Designing an antibody against ThiS

A lone phenylalanine, just ahead of two terminal glycines, is the landmark of this site on ThiS, a thiamine biosynthesis protein from Methanobacterium.

Target sequence: MEMKINIKGQETKDLKINSSSVKDVLQELDINSTEVVVKKDGIIIHEDHILNNEDEITVIKVVFGG

Starting antibody Fv: VH: QVQLQESGPGLVKPSETLSLTCTVSGGSVSSDDYSWGWIRQPPGKGLEWIGSILSSGAINYNPSLKSRVTISVDTSKNQFSLKMNSMTAADTAVYYCARGKLVEREDTGTIDGGNLDYWGQGTLVTVSS VL: QSALTQPPSVSGAPGQRVAISCTGSSANIGAGNSVHWYQQLPRTAPKLLIYGNNKRPSGVPDRFSGSQSGTSASLVITGLQPEDEADYFCQSGDSSSNASVFGTGTKVTVL

A model of the two together, with the target as the first chain:
Amino acid sequence: MEMKINIKGQETKDLKINSSSVKDVLQELDINSTEVVVKKDGIIIHEDHILNNEDEITVIKVVFGG
Amino acid sequence: QVQLQESGPGLVKPSETLSLTCTVSGGSVSSDDYSWGWIRQPPGKGLEWIGSILSSGAINYNPSLKSRVTISVDTSKNQFSLKMNSMTAADTAVYYCARGKLVEREDTGTIDGGNLDYWGQGTLVTVSS
Amino acid sequence: QSALTQPPSVSGAPGQRVAISCTGSSANIGAGNSVHWYQQLPRTAPKLLIYGNNKRPSGVPDRFSGSQSGTSASLVITGLQPEDEADYFCQSGDSSSNASVFGTGTKVTVL
Repeated sequence: MEMKINIKGQETKDLKINSSSVKDVLQELDINSTEVVVKKDGIIIHEDHILNNEDEITVIKVVFGG
Repeated sequence: QVQLQESGPGLVKPSETLSLTCTVSGGSVSSDDYSWGWIRQPPGKGLEWIGSILSSGAINYNPSLKSRVTISVDTSKNQFSLKMNSMTAADTAVYYCARGKLVEREDTGTIDGGNLDYWGQGTLVTVSS
Repeated sequence: QSALTQPPSVSGAPGQRVAISCTGSSANIGAGNSVHWYQQLPRTAPKLLIYGNNKRPSGVPDRFSGSQSGTSASLVITGLQPEDEADYFCQSGDSSSNASVFGTGTKVTVL
């Protein structure tokens, strides 16, 4: 599927993704899922959430404790 | 108002597993802007973060404890839980559950996951033969 | 995980000003990570006192203030009251360990 992926501090990318869950998409992108959250439509979505073709997501780094 | 309450045994034998549950009321453990954490405090000593589960399902642990800690969520009971294996006398502490608000910082573009705005009353766990 | 360093104790008379330092490193406070402060009254759970370096939750008096500079932070209590006698803990994120870290704690004594 094709998706728009915005990593905070980087350009938005249109990417061909073979995975469908948020967690598996992050793994395909070599992003550690314990270090980020993913937003879709302004809402933090669960890592088991199933993404669809042409979805747009934003990946945001989390700092624990500060 | 959100309230958190720890429950579980107050006495654990050495080498056994601690199992604690935090019941959330006045709010949902599934709410999308929060984290749910465990913190402990040995008697007369300071606070130590054990780990947190985010609304995204992501889990992070204190690296010094990670090998023996598991945090989980039961959405049907509105609870989250702590399991800690291989307990020793050094693990004797008051155990707290707490909620953190996930706040995106405009200046850094990162999410601050650690301002613990609600705490349970704490439960003393003693590790003794 | 090294804790953030705080003085073990500070004291002041009623009405006076006390300050509590919280010293970290380039991996935590010095990385620009926020500092939060908690008040723990005797035999009670900690209570969030200051968040995001310098913000007060609703219900926290304005005689409590926080600041951050470099690798350190400070909590200031002005107009010290007897009920301020408590333990105070700072907290920040440590980017090198991807973990939350607390300060060593400071006992405030009101003379």

Numbering runs sequentially along each chain. Antibody residues are always marked heavy or light; all others belong to the target. Initially, CDR-H3 pairs with the backbone of Lys61 and Val63, CDR-H2 and CDR-L3 touch Phe64, and the light chain meets the tail, Gly65 and Gly66. All structures and outcomes here are computed and would need experiments to confirm them. Each design edits the parent sequence, the best one so far.

Design 1. Q: What does arginine in place of light Gly93, in CDR-L3, do? A: The prediction is essentially unchanged, so the parent sequence stays. Arginine keeps the backbone hydrogen bond to Gly65 and adds packing against Val63, Gly65 and Gly66. Losses elsewhere, including heavy Asn60's bond to Thr34, may offset this.

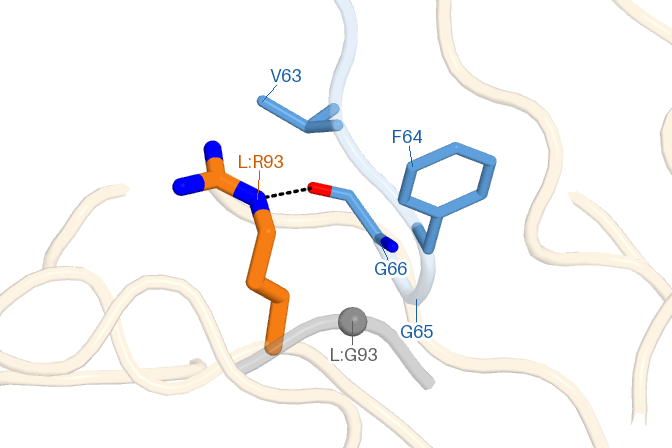
Arginine (orange) in place of light Gly93 (gray), with target Val63 through Gly66 in blue. The close-ups each come from a single predicted structure, whose polar contacts are dashed; only those that persist from model to model count as bonds in the text.

Design 2. Q: What about alanine in place of heavy Leu102 (CDR-H3) and aspartate in place of light Ser92 (CDR-L3)? A: The pair comes out behind in the prediction and is dropped. Alanine loses a faint contact with Ile44, while aspartate, like serine, only grazes the tail. These marginal contacts do not explain the loss.

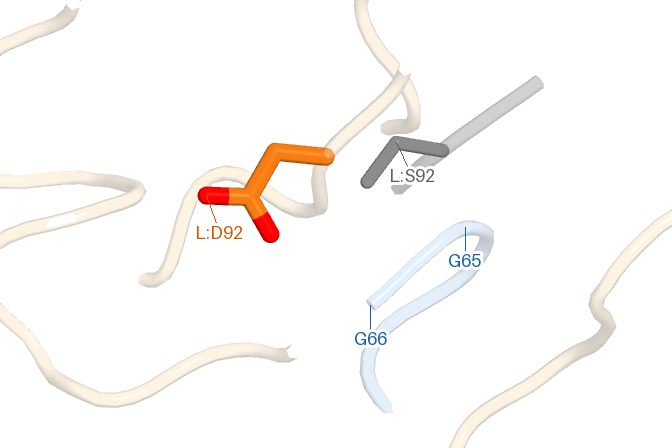
Aspartate in place of light Ser92, with target Gly65 and Gly66.

Design 3. Q: How do glycine in place of heavy Asn60, aspartate in place of heavy Gly109 and leucine in place of heavy Ile111 fare? A: They bring a predicted gain, and all three are kept. In CDR-H3, aspartate reaches Lys8 and Gly9, plausibly suiting the lysine's charge. Leucine preserves the strand pairing but shifts its packing from Ile60 and Val62 to Val37. In CDR-H2, glycine gives up a bond to Thr34, while heavy Ile59 gains one. No single edit can take the credit.

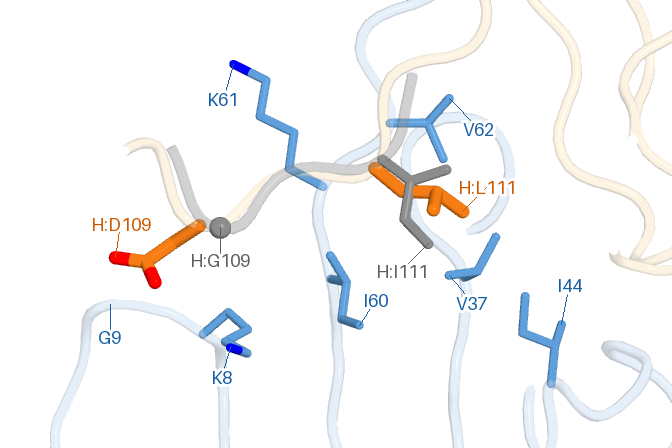
Leucine in place of heavy Ile111 and aspartate in place of heavy Gly109, with target Lys8, Gly9 and Val37.

Design 4. Q: What follows from threonine in place of heavy Ile59? A: This design is predicted to bind more weakly, so isoleucine stays. The backbone bond to Thr34 survives, but packing against that residue disappears, suggesting that the smaller, more polar side chain covers it less well.

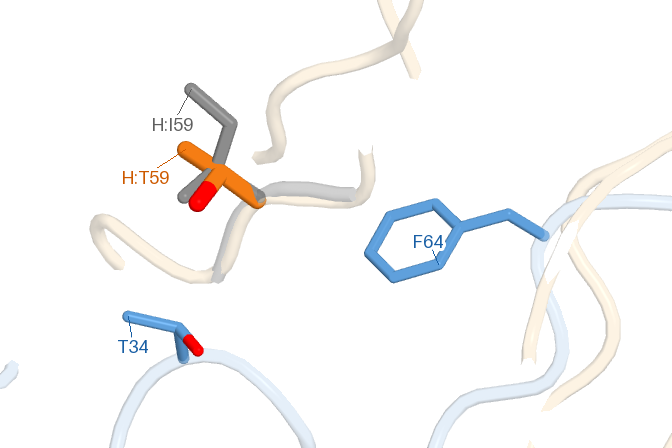
Threonine in place of heavy Ile59, with target Thr34 and Phe64.

Design 5. Q: What about histidine in place of heavy Ile59, with threonine in place of light Ser34 (CDR-L1)? A: They come out level in the prediction and are not adopted. Histidine maintains both the bond and the packing at Thr34, so its ring may stand in for isoleucine. Threonine gains hydrogen bonds to Gly66 as light His36 loses one.

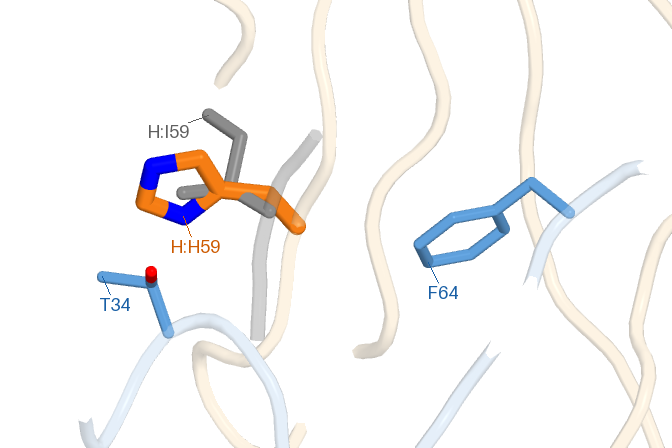
Histidine in place of heavy Ile59, with target Thr34 and Phe64.

Design 6. Q: How do valine in place of heavy Leu54, isoleucine in place of heavy Ala58 and leucine in place of heavy Gly114 fare? A: The predicted loss is large, and none is kept. All three touch Phe64, and isoleucine also presses against Val36, Val37 and Val62. However, CDR-H2 loses backbone bonds to Glu47 and Thr34, and heavy Glu104 loses its salt bridge to Lys39. The added bulk may displace these polar contacts.

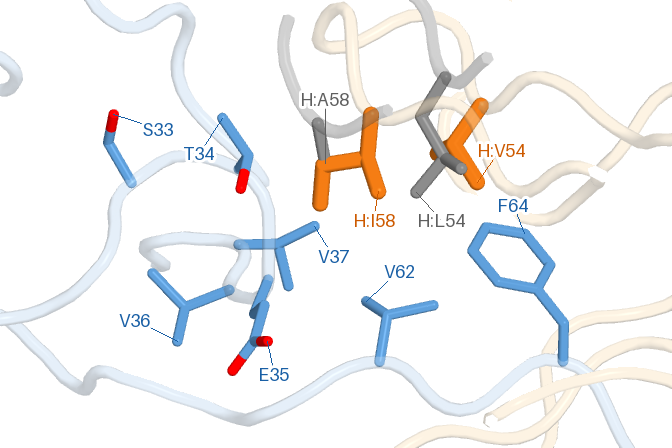
Isoleucine in place of heavy Ala58 and valine in place of heavy Leu54, with target Val36, Val37, Val62 and Phe64.

Design 7. Q: What does serine in place of light Asn33 do? A: The prediction holds steady, and the parent sequence stays. This CDR-L1 position trades a glancing contact with Val63 for one with Gly66, so little seems to depend on it.

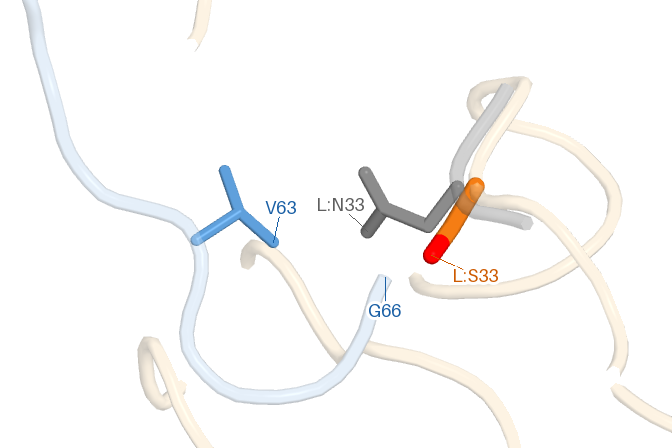
Serine in place of light Asn33, with target Val63 and Gly66.

Design 8. Q: What follows from glutamate in place of heavy Gly113, in CDR-H3? A: The design is predicted to bind more tightly and becomes the parent sequence. Glycine bonds only to Val63. Glutamate extends that backbone pairing to Gly65 and Gly66, lies against Phe64 and adds a side-chain bond to Gly65's backbone. Its polar tip plausibly suits a tail with only backbone to offer.

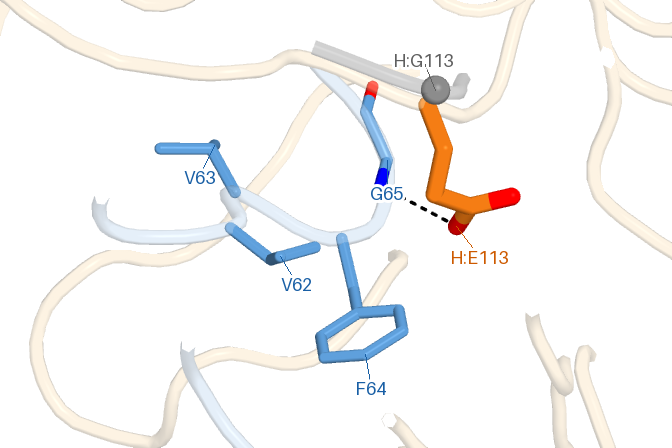
Glutamate in place of heavy Gly113, with target Val62 through Gly65.

Design 9. Q: What about phenylalanine in place of heavy Glu113? A: It gives a predicted loss, so glutamate stays. The ring rests against Val62 and Phe64, but this position's bonds to Gly65 and Gly66 vanish. Hydrophobic contact apparently cannot replace that hold on the tail.

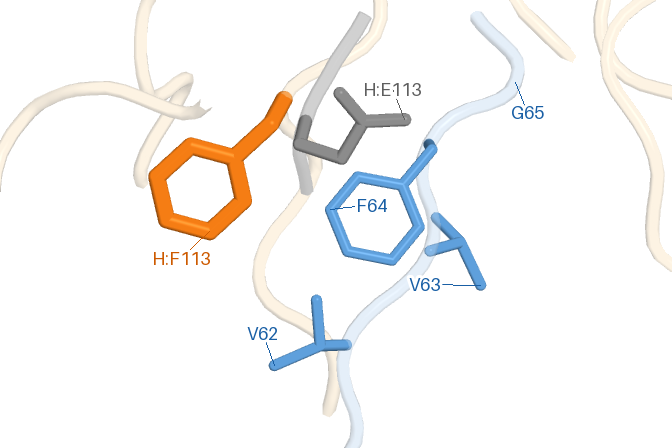
Phenylalanine in place of heavy Glu113, with target Val62 through Gly65.

Design 10. Q: How do glycine in place of heavy Ser52 (CDR-H2) and leucine in place of heavy Gly114 (CDR-H3) fare? A: They come out behind in the prediction and are discarded. Glycine largely gives up serine's contact with Phe64, while leucine gains packing against Val62 and Phe64. Heavy Ile59 releases Thr34, as in design 6, hinting that the shared leucine crowds the interface, though neither design isolates it.

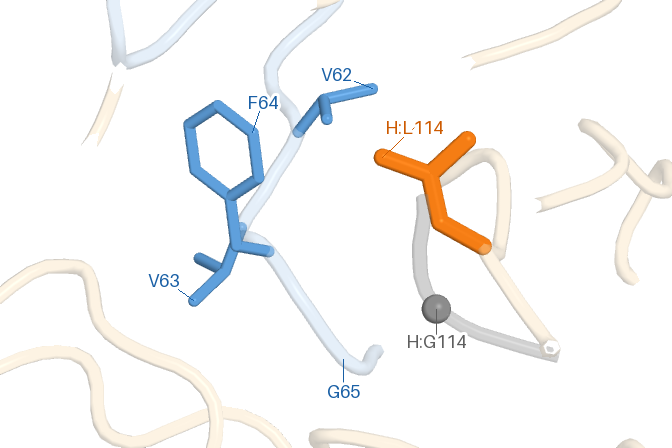
Leucine in place of heavy Gly114, with target Val62 through Gly65 and the old antibody overlaid on the new pose.

Design 11. Q: What about alanine in place of heavy Gly60, asparagine in place of light Ser92 and threonine in place of light Gly93? A: The prediction is about even, leaving the parent sequence unchanged. Alanine settles against Phe64, and asparagine stays peripheral. Threonine exchanges the Gly65 bond for bonds to Phe64 and Gly66 and adds packing, without evident benefit.

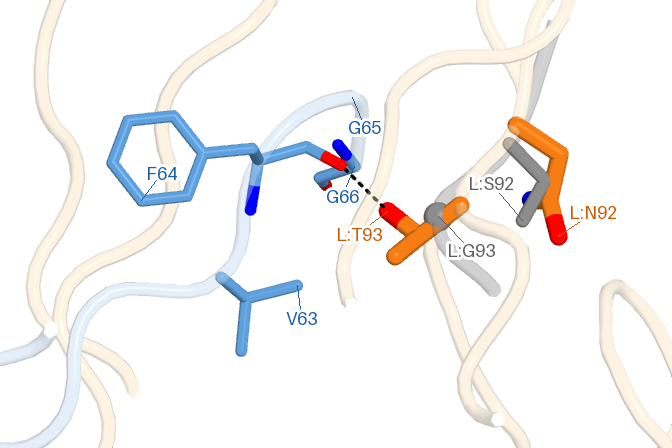
Threonine in place of light Gly93 and asparagine in place of light Ser92, with target Val63 through Gly66.

Design 12. Q: What follows from methionine in place of heavy Glu113, leucine in place of light Asn33 and tyrosine in place of light Gly93? A: This design is predicted to bind much more weakly and is dropped. Methionine and tyrosine both pack around Phe64, but both positions lose their hydrogen bonds to the tail; leucine only brushes Gly66. The pattern echoes design 9, although the edits' shares cannot be separated.

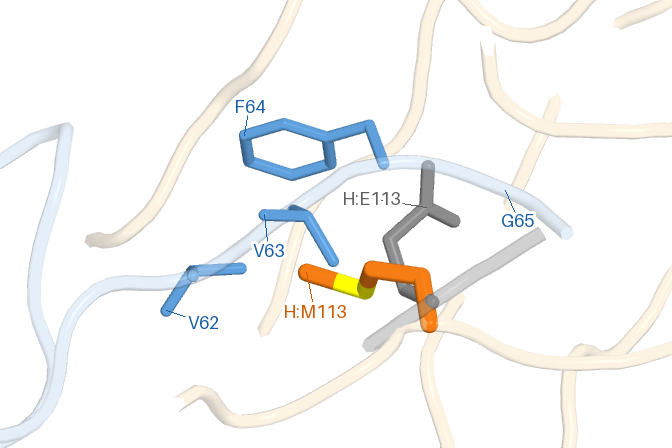
Methionine in place of heavy Glu113, with target Val62 through Gly65.

Design 13. Q: How do aspartate in place of heavy Thr110 and methionine in place of heavy Leu111 fare? A: The result is a predicted loss, and neither is kept. Both CDR-H3 positions retain their contacts, and methionine adds Ile60, so the contacts leave this outcome unexplained.

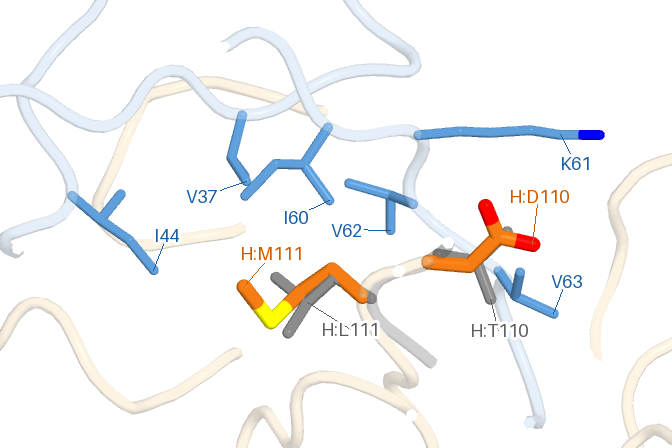
Methionine in place of heavy Leu111 and aspartate in place of heavy Thr110, with target Val37, Ile60, Lys61 and Val63.

Design 14. Q: What does arginine in place of both heavy Leu54 and light Ser92 do? A: The design comes out far behind in the prediction and is set aside. Heavy Arg54 packs against Val37, which leucine only skims, and light Arg92 remains marginal. Heavy Glu113 and light His36 each lose a bond to the tail. Bulky charges may fit poorly around this largely nonpolar surface.

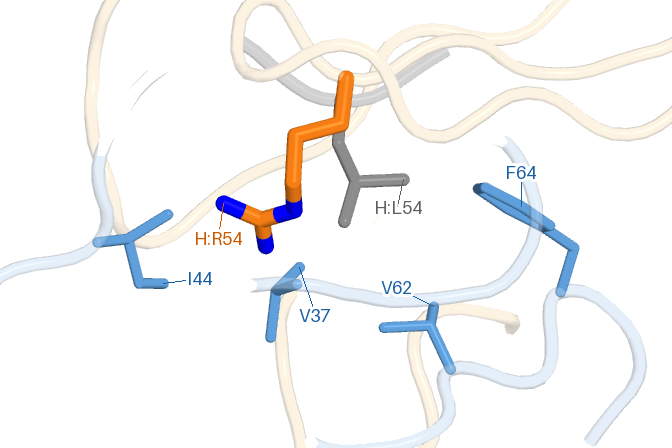
Arginine in place of heavy Leu54, with target Val37, Ile44, Val62 and Phe64.

Design 15. Q: What about lysine in place of heavy Ser55 (CDR-H2) and alanine in place of light Gly93? A: The pair comes out ahead in the prediction and joins the parent sequence. Where serine merely grazes His46, lysine lies against Ile44 and bonds to its backbone, probably helped by its reach. Alanine keeps the Gly65 bond and adds packing there. Either edit, or both, could be responsible.

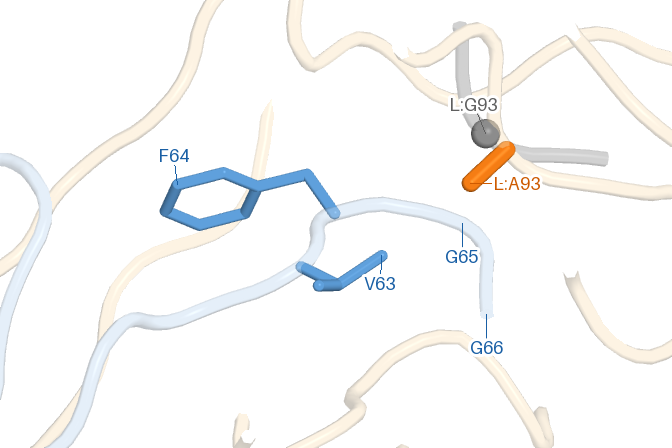
Alanine in place of light Gly93, with target Val63 through Gly66.

Design 16. Q: How do threonine in place of heavy Ile59, leucine in place of heavy Glu106 (CDR-H3) and aspartate in place of light Ser100 (CDR-L3) fare? A: They produce a predicted loss and are not kept. Threonine again sheds packing against Thr34, leucine removes a salt bridge to Lys8, and aspartate trades a backbone bond to Phe64 for contact with Gly65. Only threonine is also tested alone, in design 4.

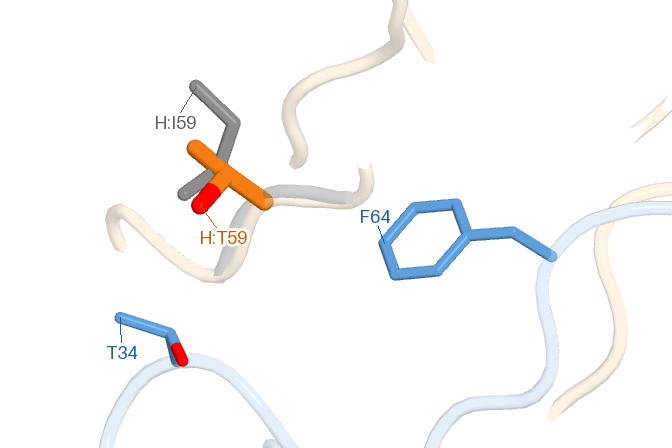
Threonine in place of heavy Ile59, with target Thr34 and Phe64.

Design 15 is the best overall and is predicted to bind much more tightly than the start. It carries heavy Lys55, heavy Gly60, heavy Asp109, heavy Leu111, heavy Glu113 and light Ala93.

Final sequence: VH: QVQLQESGPGLVKPSETLSLTCTVSGGSVSSDDYSWGWIRQPPGKGLEWIGSILKSGAIGYNPSLKSRVTISVDTSKNQFSLKMNSMTAADTAVYYCARGKLVEREDTDTLDEGNLDYWGQGTLVTVSS VL: QSALTQPPSVSGAPGQRVAISCTGSSANIGAGNSVHWYQQLPRTAPKLLIYGNNKRPSGVPDRFSGSQSGTSASLVITGLQPEDEADYFCQSADSSSNASVFGTGTKVTVL

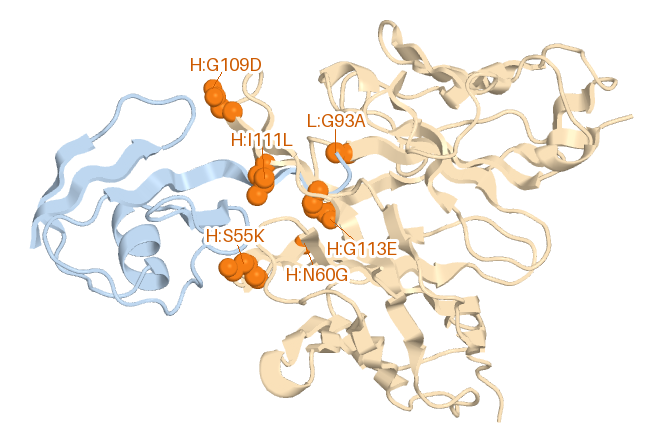
The final complex, with the target pale blue, the antibody pale orange and side chains that differ from the start as orange spheres.

The predictions favor a binder that hydrogen bonds along the target's last strand and tail. Heavy Leu111 pairs with Lys61 and Val63, and glutamate at heavy 113, the only gain isolated to one edit, continues through Gly66. Small light Ala93 holds Gly65, while heavy Trp49, heavy Ser52 and light Asn98 surround Phe64.

Farther out, the favored design has a side chain large enough to cover Thr34 at heavy 59, a long hydrogen-bond donor for Ile44 at heavy 55, and acidic residues at heavy 104, 106 and 109 facing Lys39 and Lys8.

The predictions disfavor hydrophobic replacements at heavy 113, threonine at heavy 59, and the combinations that put bulk at heavy 114 or charge at heavy 54 or light 92. Avoid adding packing around Phe64 at the expense of hydrogen bonds to the target's backbone.